# A minibinder for a fructose transporter subunit, side chain by side chain

The target was subunit IIB of a PTS fructose transporter from Bacillota, part of a bacterial system that phosphorylates sugar during import. The binding site was mostly helical, with a strand along one edge.

Target sequence: MKLVVVTACLAGVAHSKMVAAALKKEAEARGHECFTEMQGGYNMTDRLSKDVCQAADVVIFAHAIAVANADRFNGKPIIKVPIDKAIRNIPALMDKAEEVYAQQQK

The starting minibinder, 88 residues long: SKEEIARILKAIIIDFLREDARRASGAQKRALERSAREMANMEDLDVRKFKKIARRLRRARLFEMAELVQALIDILEGPEDDSPFHAQ

This is the structural model for those sequences.
Amino acid sequence: MKLVVVTACLAGVAHSKMVAAALKKEAEARGHECFTEMQGGYNMTDRLSKDVCQAADVVIFAHAIAVANADRFNGKPIIKVPIDKAIRNIPALMDKAEEVYAQQQK
Amino acid sequence: SKEEIARILKAIIIDFLREDARRASGAQKRALERSAREMANMEDLDVRKFKKIARRLRRARLFEMAELVQALIDILEGPEDDSPFHAQ
Repeated sequence: MKLVVVTACLAGVAHSKMVAAALKKEAEARGHECFTEMQGGYNMTDRLSKDVCQAADVVIFAHAIAVANADRFNGKPIIKVPIDKAIRNIPALMDKAEEVYAQQQK
Repeated sequence: SKEEIARILKAIIIDFLREDARRASGAQKRALERSAREMANMEDLDVRKFKKIARRLRRARLFEMAELVQALIDILEGPEDDSPFHAQ
């Protein structure tokens, strides 16, 4: 599947980096494509293009603040999780993403 | 499990420490390299060693990396107080 992960946090930029990297690594180890975007004060990465966002099968928001430009994901299944819970639950969050993907294929 | 998650995060932290060390110099480079080596050579998930590493990173003013190591410590010490993940 094509997975998009958006992390959004003002404080603890390190948690954003760690969750994004850990989810990407876990997704790729399971045979998925994964694209990440980190949002936060002055340490944001570039926004993913609308084409990438609309090609996603499943989206994860691992956040402590509202995700900016969330309209790019209109019509996509979005799993919303507090970033502090995401960091503690990397394999389970991937399990959930795979469940959501499977439901979409019905 | 806590141990599975902690091993994942440990590997990620080691990679970040090594990447940052390549761009660092002086005392900060030495602190990053030593911390990466100690974590990579650690066969267990020793909270006391992680705390020692976090303190070293803070003394070197490497606060972002220290926060990452602290997150690993917090997972090992007491995630049971957090609400379970409600994937529903």

Every structure and binding effect here was a computed estimate, plausible but never measured. Each design made one mutation in the running best, initially the starting binder, and only predicted improvements were carried forward.

## The tail loop and the helical face

The first design put serine in place of Pro84, a tail loop residue with a backbone hydrogen bond to target Lys85. The variant was predicted to bind about as tightly as the running best. Serine kept the bond, which apparently did not depend on the proline ring.

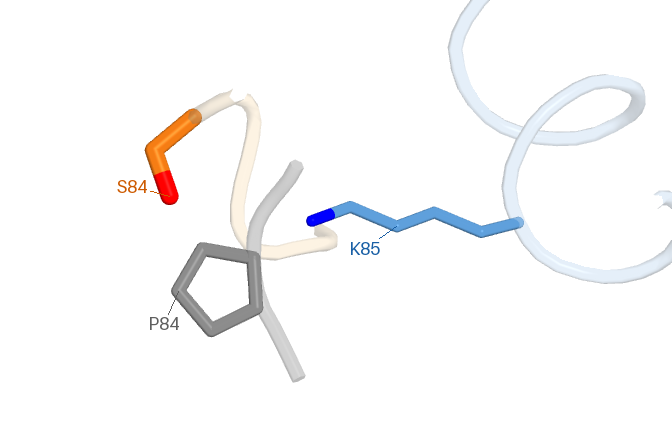
Serine (orange) in place of Pro84 (gray) by target Lys85 (blue), with the old binder laid onto the new pose. Only one of the repeated predictions is pictured each time, with dashes for its possible hydrogen bonds; the description keeps to bonds found in a majority of the models.

Next came tyrosine in place of Ala71 on helix 4, where alanine grazed target His15, Met18 and Ile87. The predicted outcome was a less stable complex. Tyrosine packed against His15 and Ile87, but binder Ile8 lost target Pro91 and binder Phe16 lost target Met18. The ring may have wedged helix 1 away.

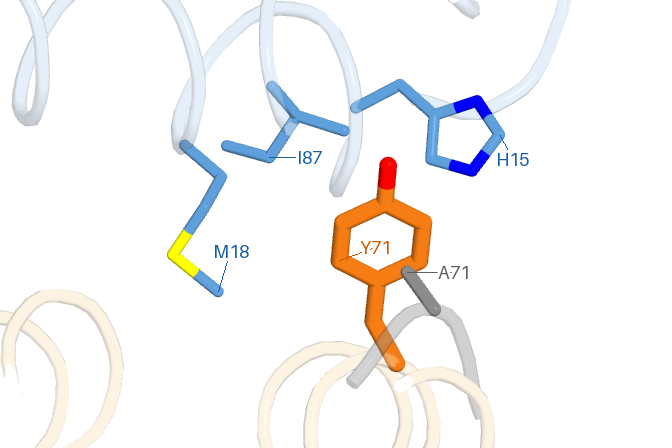
Tyrosine in place of Ala71, with target His15, Met18 and Ile87.

On helix 1, isoleucine went in place of Leu9, which rested on target Met18 and Ile87. The bottom line was poorer predicted binding. Isoleucine held Met18 but lost Ile87, and binder Ile8 slipped off target Pro91. Branching nearer the backbone probably sacrificed useful reach.

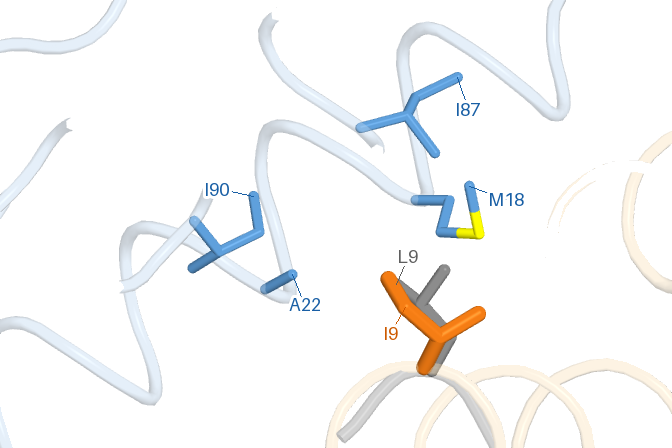
Isoleucine in place of Leu9, with target Met18, Ala22, Ile87 and Ile90.

Aspartate in place of Glu67 shortened a helix 4 side chain that skimmed target Gly12, Ala14 and His15. The modelled complex held about as tightly as the running best. Aspartate only brushed Ala14, suggesting that neither acid contributed much.

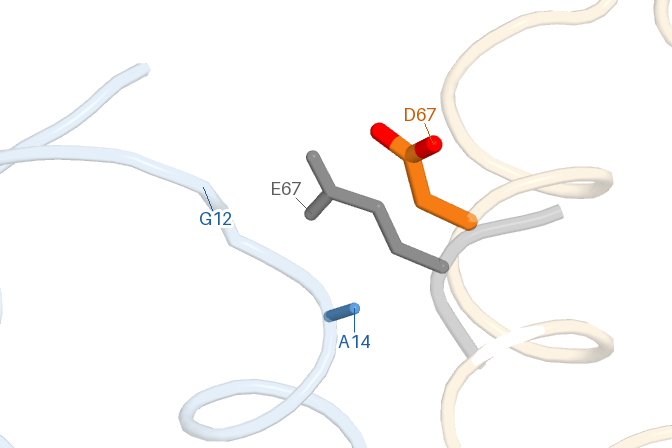
Aspartate in place of Glu67, with target Gly12 and Ala14.

## Along helix 1

Another design put asparagine in place of Ile5, which lay against target Arg88 and Pro91. This was predicted to stabilize the complex greatly, and the design became the running best. Asparagine hydrogen-bonded to the backbone of target Ile87, Arg88 and Ile90 while packing against Arg88, Ile90 and Pro91. Binder Ile8 also gained contact with target Ile90. The amide likely satisfied exposed backbone groups, which a hydrocarbon side chain cannot do.

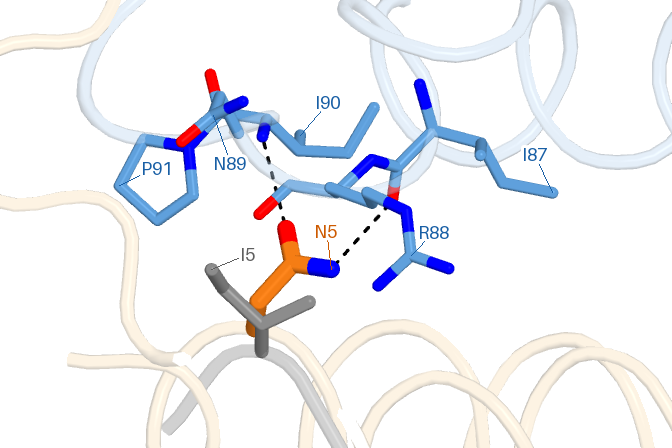
Asparagine in place of Ile5, with target Ile87 through Pro91.

With Asn5 carried forward, tryptophan went in place of Ile12, which sat against target Ala21, Ala22 and Lys25. Predicted binding was far poorer. The variant could not be placed reliably on the target, so its contacts were unknown. Possibly the indole was too large to fit between the helices.

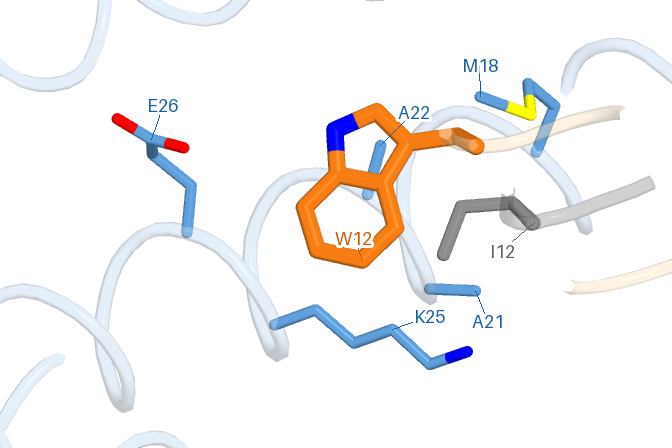
Tryptophan in place of Ile12, with target Met18, Ala21, Ala22, Lys25 and Glu26.

## The binder's last residue and outer surface

Tryptophan in place of Gln88 changed the binder's last residue, which lightly touched target Lys96. The variant was expected to bind about as tightly as the running best. Tryptophan leaned on target Lys80 and formed a backbone-to-backbone hydrogen bond with target Ile78, while binder Ser83 bonded to target Lys85. Contacts at a presumably mobile chain end may have been worth little.

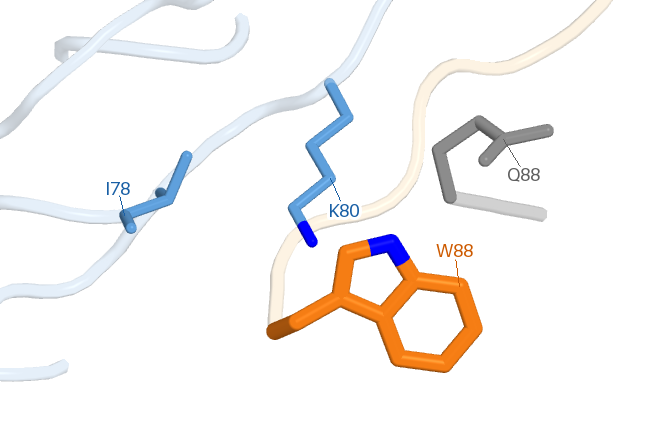
Tryptophan in place of Gln88 by target Ile78 and Lys80, with the old binder laid onto the new pose.

Methionine then went in place of Asp20, a helix 1 residue with no lasting target contact. Computed stability was essentially unchanged. Methionine found no steady partner either, so the position probably lay outside the working interface.

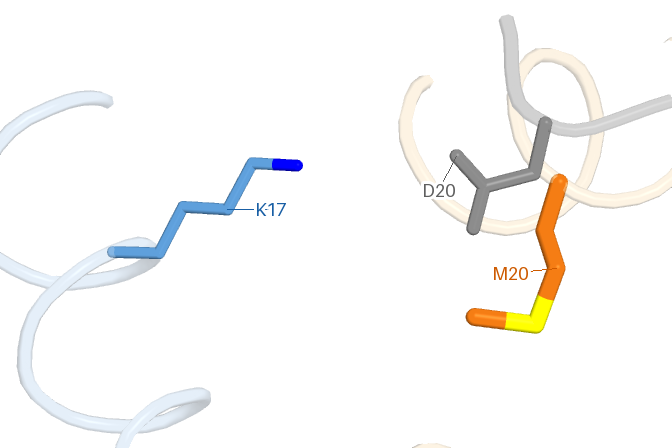
Methionine in place of Asp20, with target Lys17.

## Around target Arg88

Phenylalanine in place of Asn5 changed the residue bonded to the backbone of target Ile87, Arg88 and Ile90. The result was much poorer predicted binding. The ring packed against Ile90 and Pro91 without those bonds, and binder Glu4 and Ile8 lost their hold on that patch. New contacts elsewhere, including a salt bridge from binder Asp74 to target Arg88, evidently could not compensate.

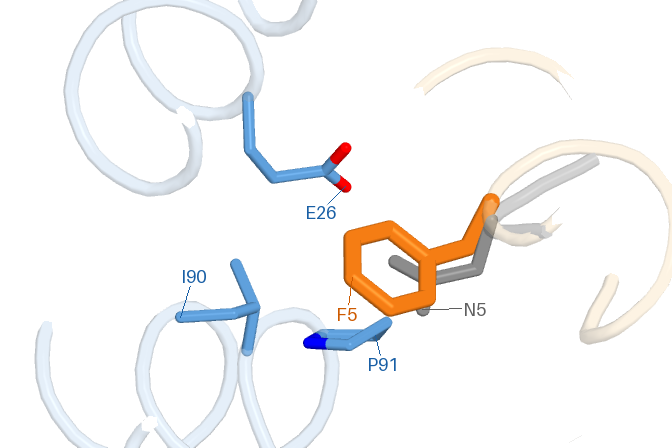
Phenylalanine in place of Asn5 by target Glu26, Ile90 and Pro91, with the old binder laid onto the new pose.

Aspartate in place of Asn5 swapped the same backbone-bonding amide for a similarly shaped acid. The complex was predicted to hold less tightly than the running best. Aspartate formed a salt bridge with target Arg88, but the backbone bonds vanished. A carboxylate cannot donate hydrogen bonds, which suggested that this site needed a donor for its carbonyl oxygens.

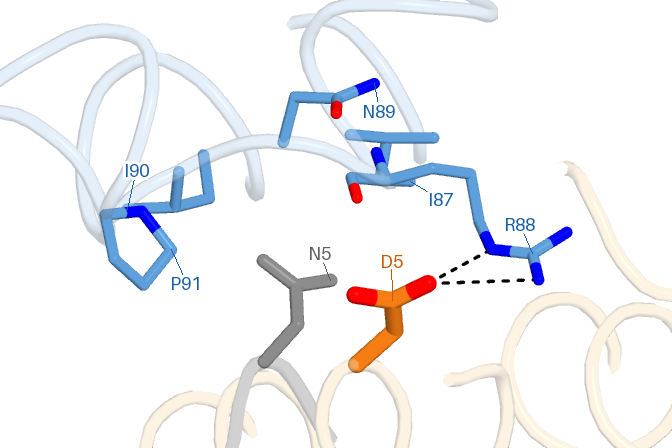
Aspartate in place of Asn5, with target Ile87 through Pro91.

On helix 4, tyrosine went in place of Ile75, which contacted target Ile87 and Arg88. The mutation destabilized the modelled complex. Tyrosine stayed on Arg88 and hydrogen-bonded to its backbone, but gave up Ile87. That hydrophobic contact may have mattered more than the added bond.

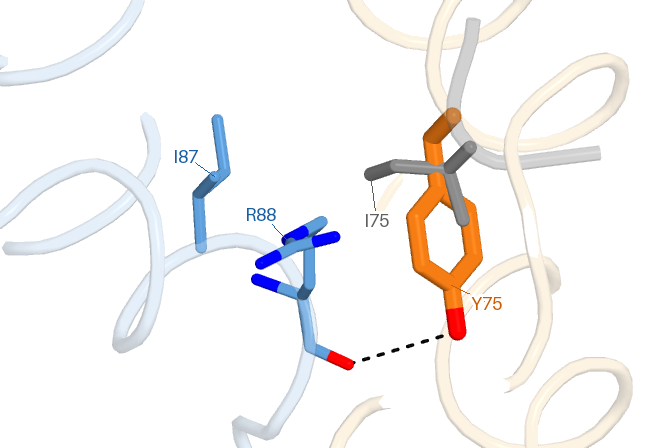
Tyrosine in place of Ile75, with target Ile87 and Arg88.

## Beside target Lys17

Glutamine in place of Phe16 changed a helix 1 residue lying across target Lys17 and Ala21. The prediction came down to poorer binding. Glutamine merely grazed Lys17, probably lacking the broad nonpolar face that had covered the alanine and the lysine's carbon chain.

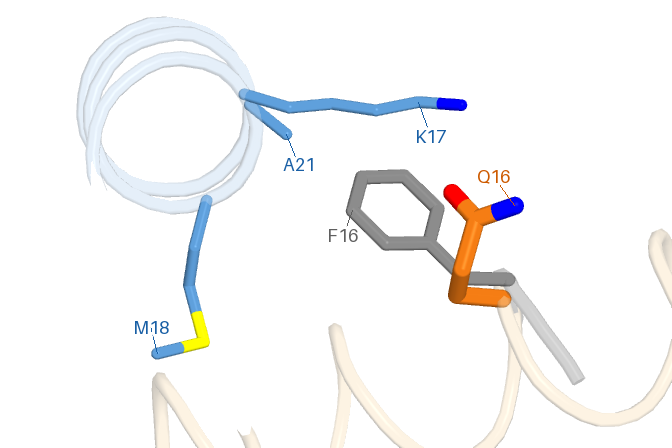
Glutamine in place of Phe16, with target Lys17, Met18 and Ala21.

Glutamine in place of Glu64 neutralized a helix 4 residue in faint contact with target Val13, Ala14, Lys17 and Asn43. The variant's expected affinity roughly matched the running best. Glutamine just brushed Ala14, and the charge seemed dispensable at this loosely engaged edge.

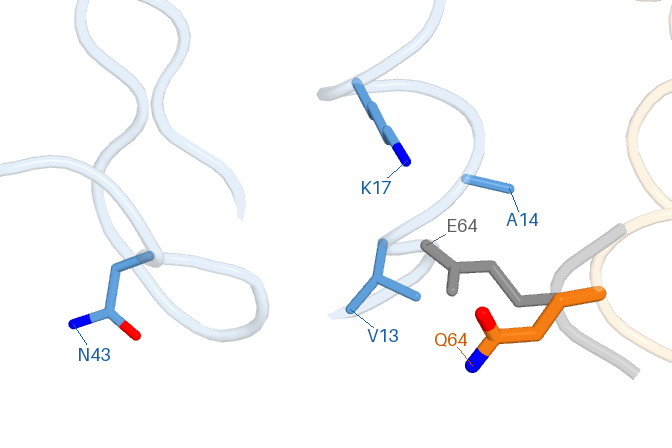
Glutamine in place of Glu64, with target Val13, Ala14, Lys17 and Asn43.

## From target Ile90 across to Met18

Serine in place of Asn5 set a hydroxyl where the amide had bonded to the backbone of target Ile87, Arg88 and Ile90. This left predicted stability about the same, and asparagine stayed. Serine kept the bonds to Ile87 and Ile90 and packed against Arg88 and Ile90, consistent with a preference for a small, neutral hydrogen-bond donor.

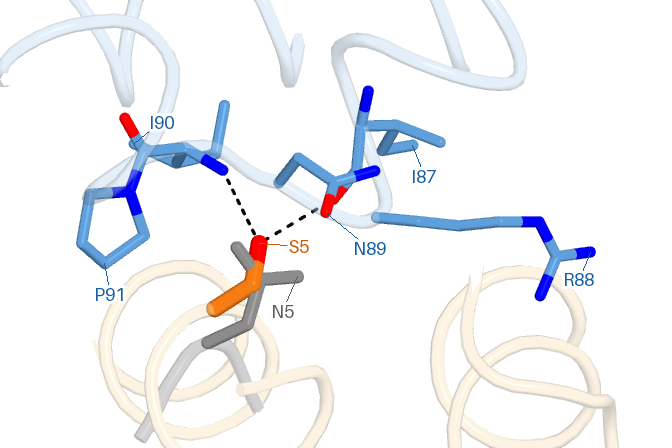
Serine in place of Asn5, with target Ile87 through Pro91.

Methionine went in place of Leu68, which rested on target Ala14 and Met18 from helix 4. The bottom line was improved predicted binding, making this the running best. Methionine kept both contacts and added target Lys17, while binder Glu64 settled against target Val13 and binder Ala71 against Met18. The longer, flexible chain may have let the helix seat more snugly.

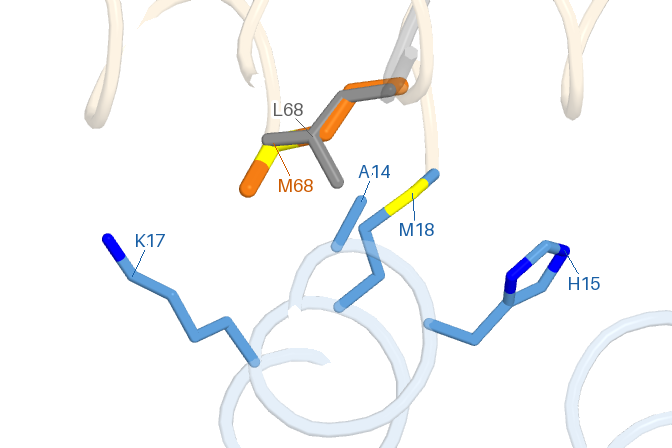
Methionine in place of Leu68, with target Ala14, His15, Lys17 and Met18.

With Asn5 and Met68 retained, alanine went in place of Leu9, which still spanned target Met18 and Ile87. The variant was computed to bind less tightly than the running best. Alanine scarcely reached Met18, binder Asn5 lost its bond to target Ile87, and binder Ile75 lost its packing there. As with isoleucine, the likely problem was failure to fill the space between the target's helices.

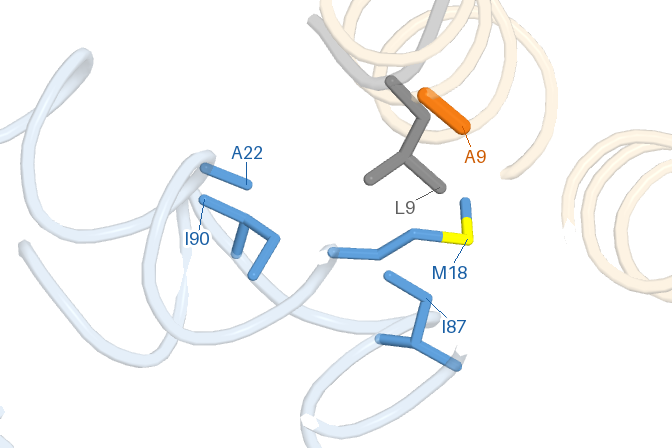
Alanine in place of Leu9, with target Met18, Ala22, Ile87 and Ile90.

## The whole interface

The best design overall carried asparagine in place of Ile5 and methionine in place of Leu68. It was predicted to bind far better than the start, with a confidently modelled interface.

Its sequence: SKEENARILKAIIIDFLREDARRASGAQKRALERSAREMANMEDLDVRKFKKIARRLRRARLFEMAEMVQALIDILEGPEDDSPFHAQ

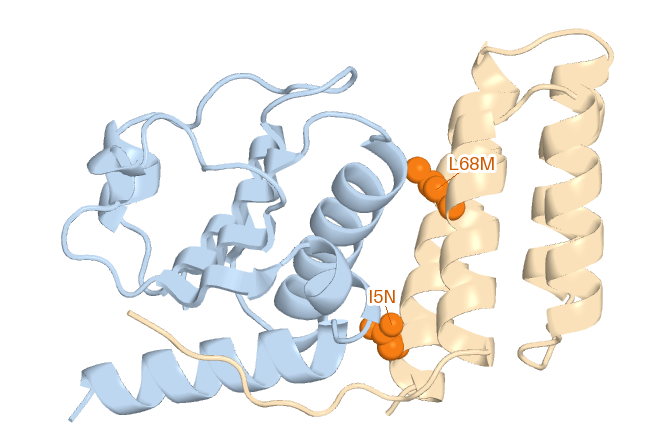
The final complex, with the target pale blue, the binder pale orange, and binder Asn5 and Met68 as orange spheres.

Above all, the predictions favored a small, neutral hydrogen-bond donor at binder position 5, asparagine or serine, facing the target backbone from Ile87 to Ile90. Beside it they favored well-fitted hydrophobic side chains: leucine at 9 across target Met18 and Ile87, isoleucine at 12 against target Ala21 and Ala22, phenylalanine at 16 over target Lys17, methionine at 68 along target Ala14, Lys17 and Met18, and isoleucine at 75 on target Ile87. Binder Asp15 formed a salt bridge with target Lys25, and binder Phe85 nestled against target Val81, Ala92 and Leu93, though neither was varied.

The mutations tried at binder positions 20, 64, 67, 84 and 88 made little predicted difference. The predictions argued against aromatic bulk at 5, 12, 71 and 75, an acid or isoleucine at 5, less reach at 9, and glutamine in place of the ring at 16.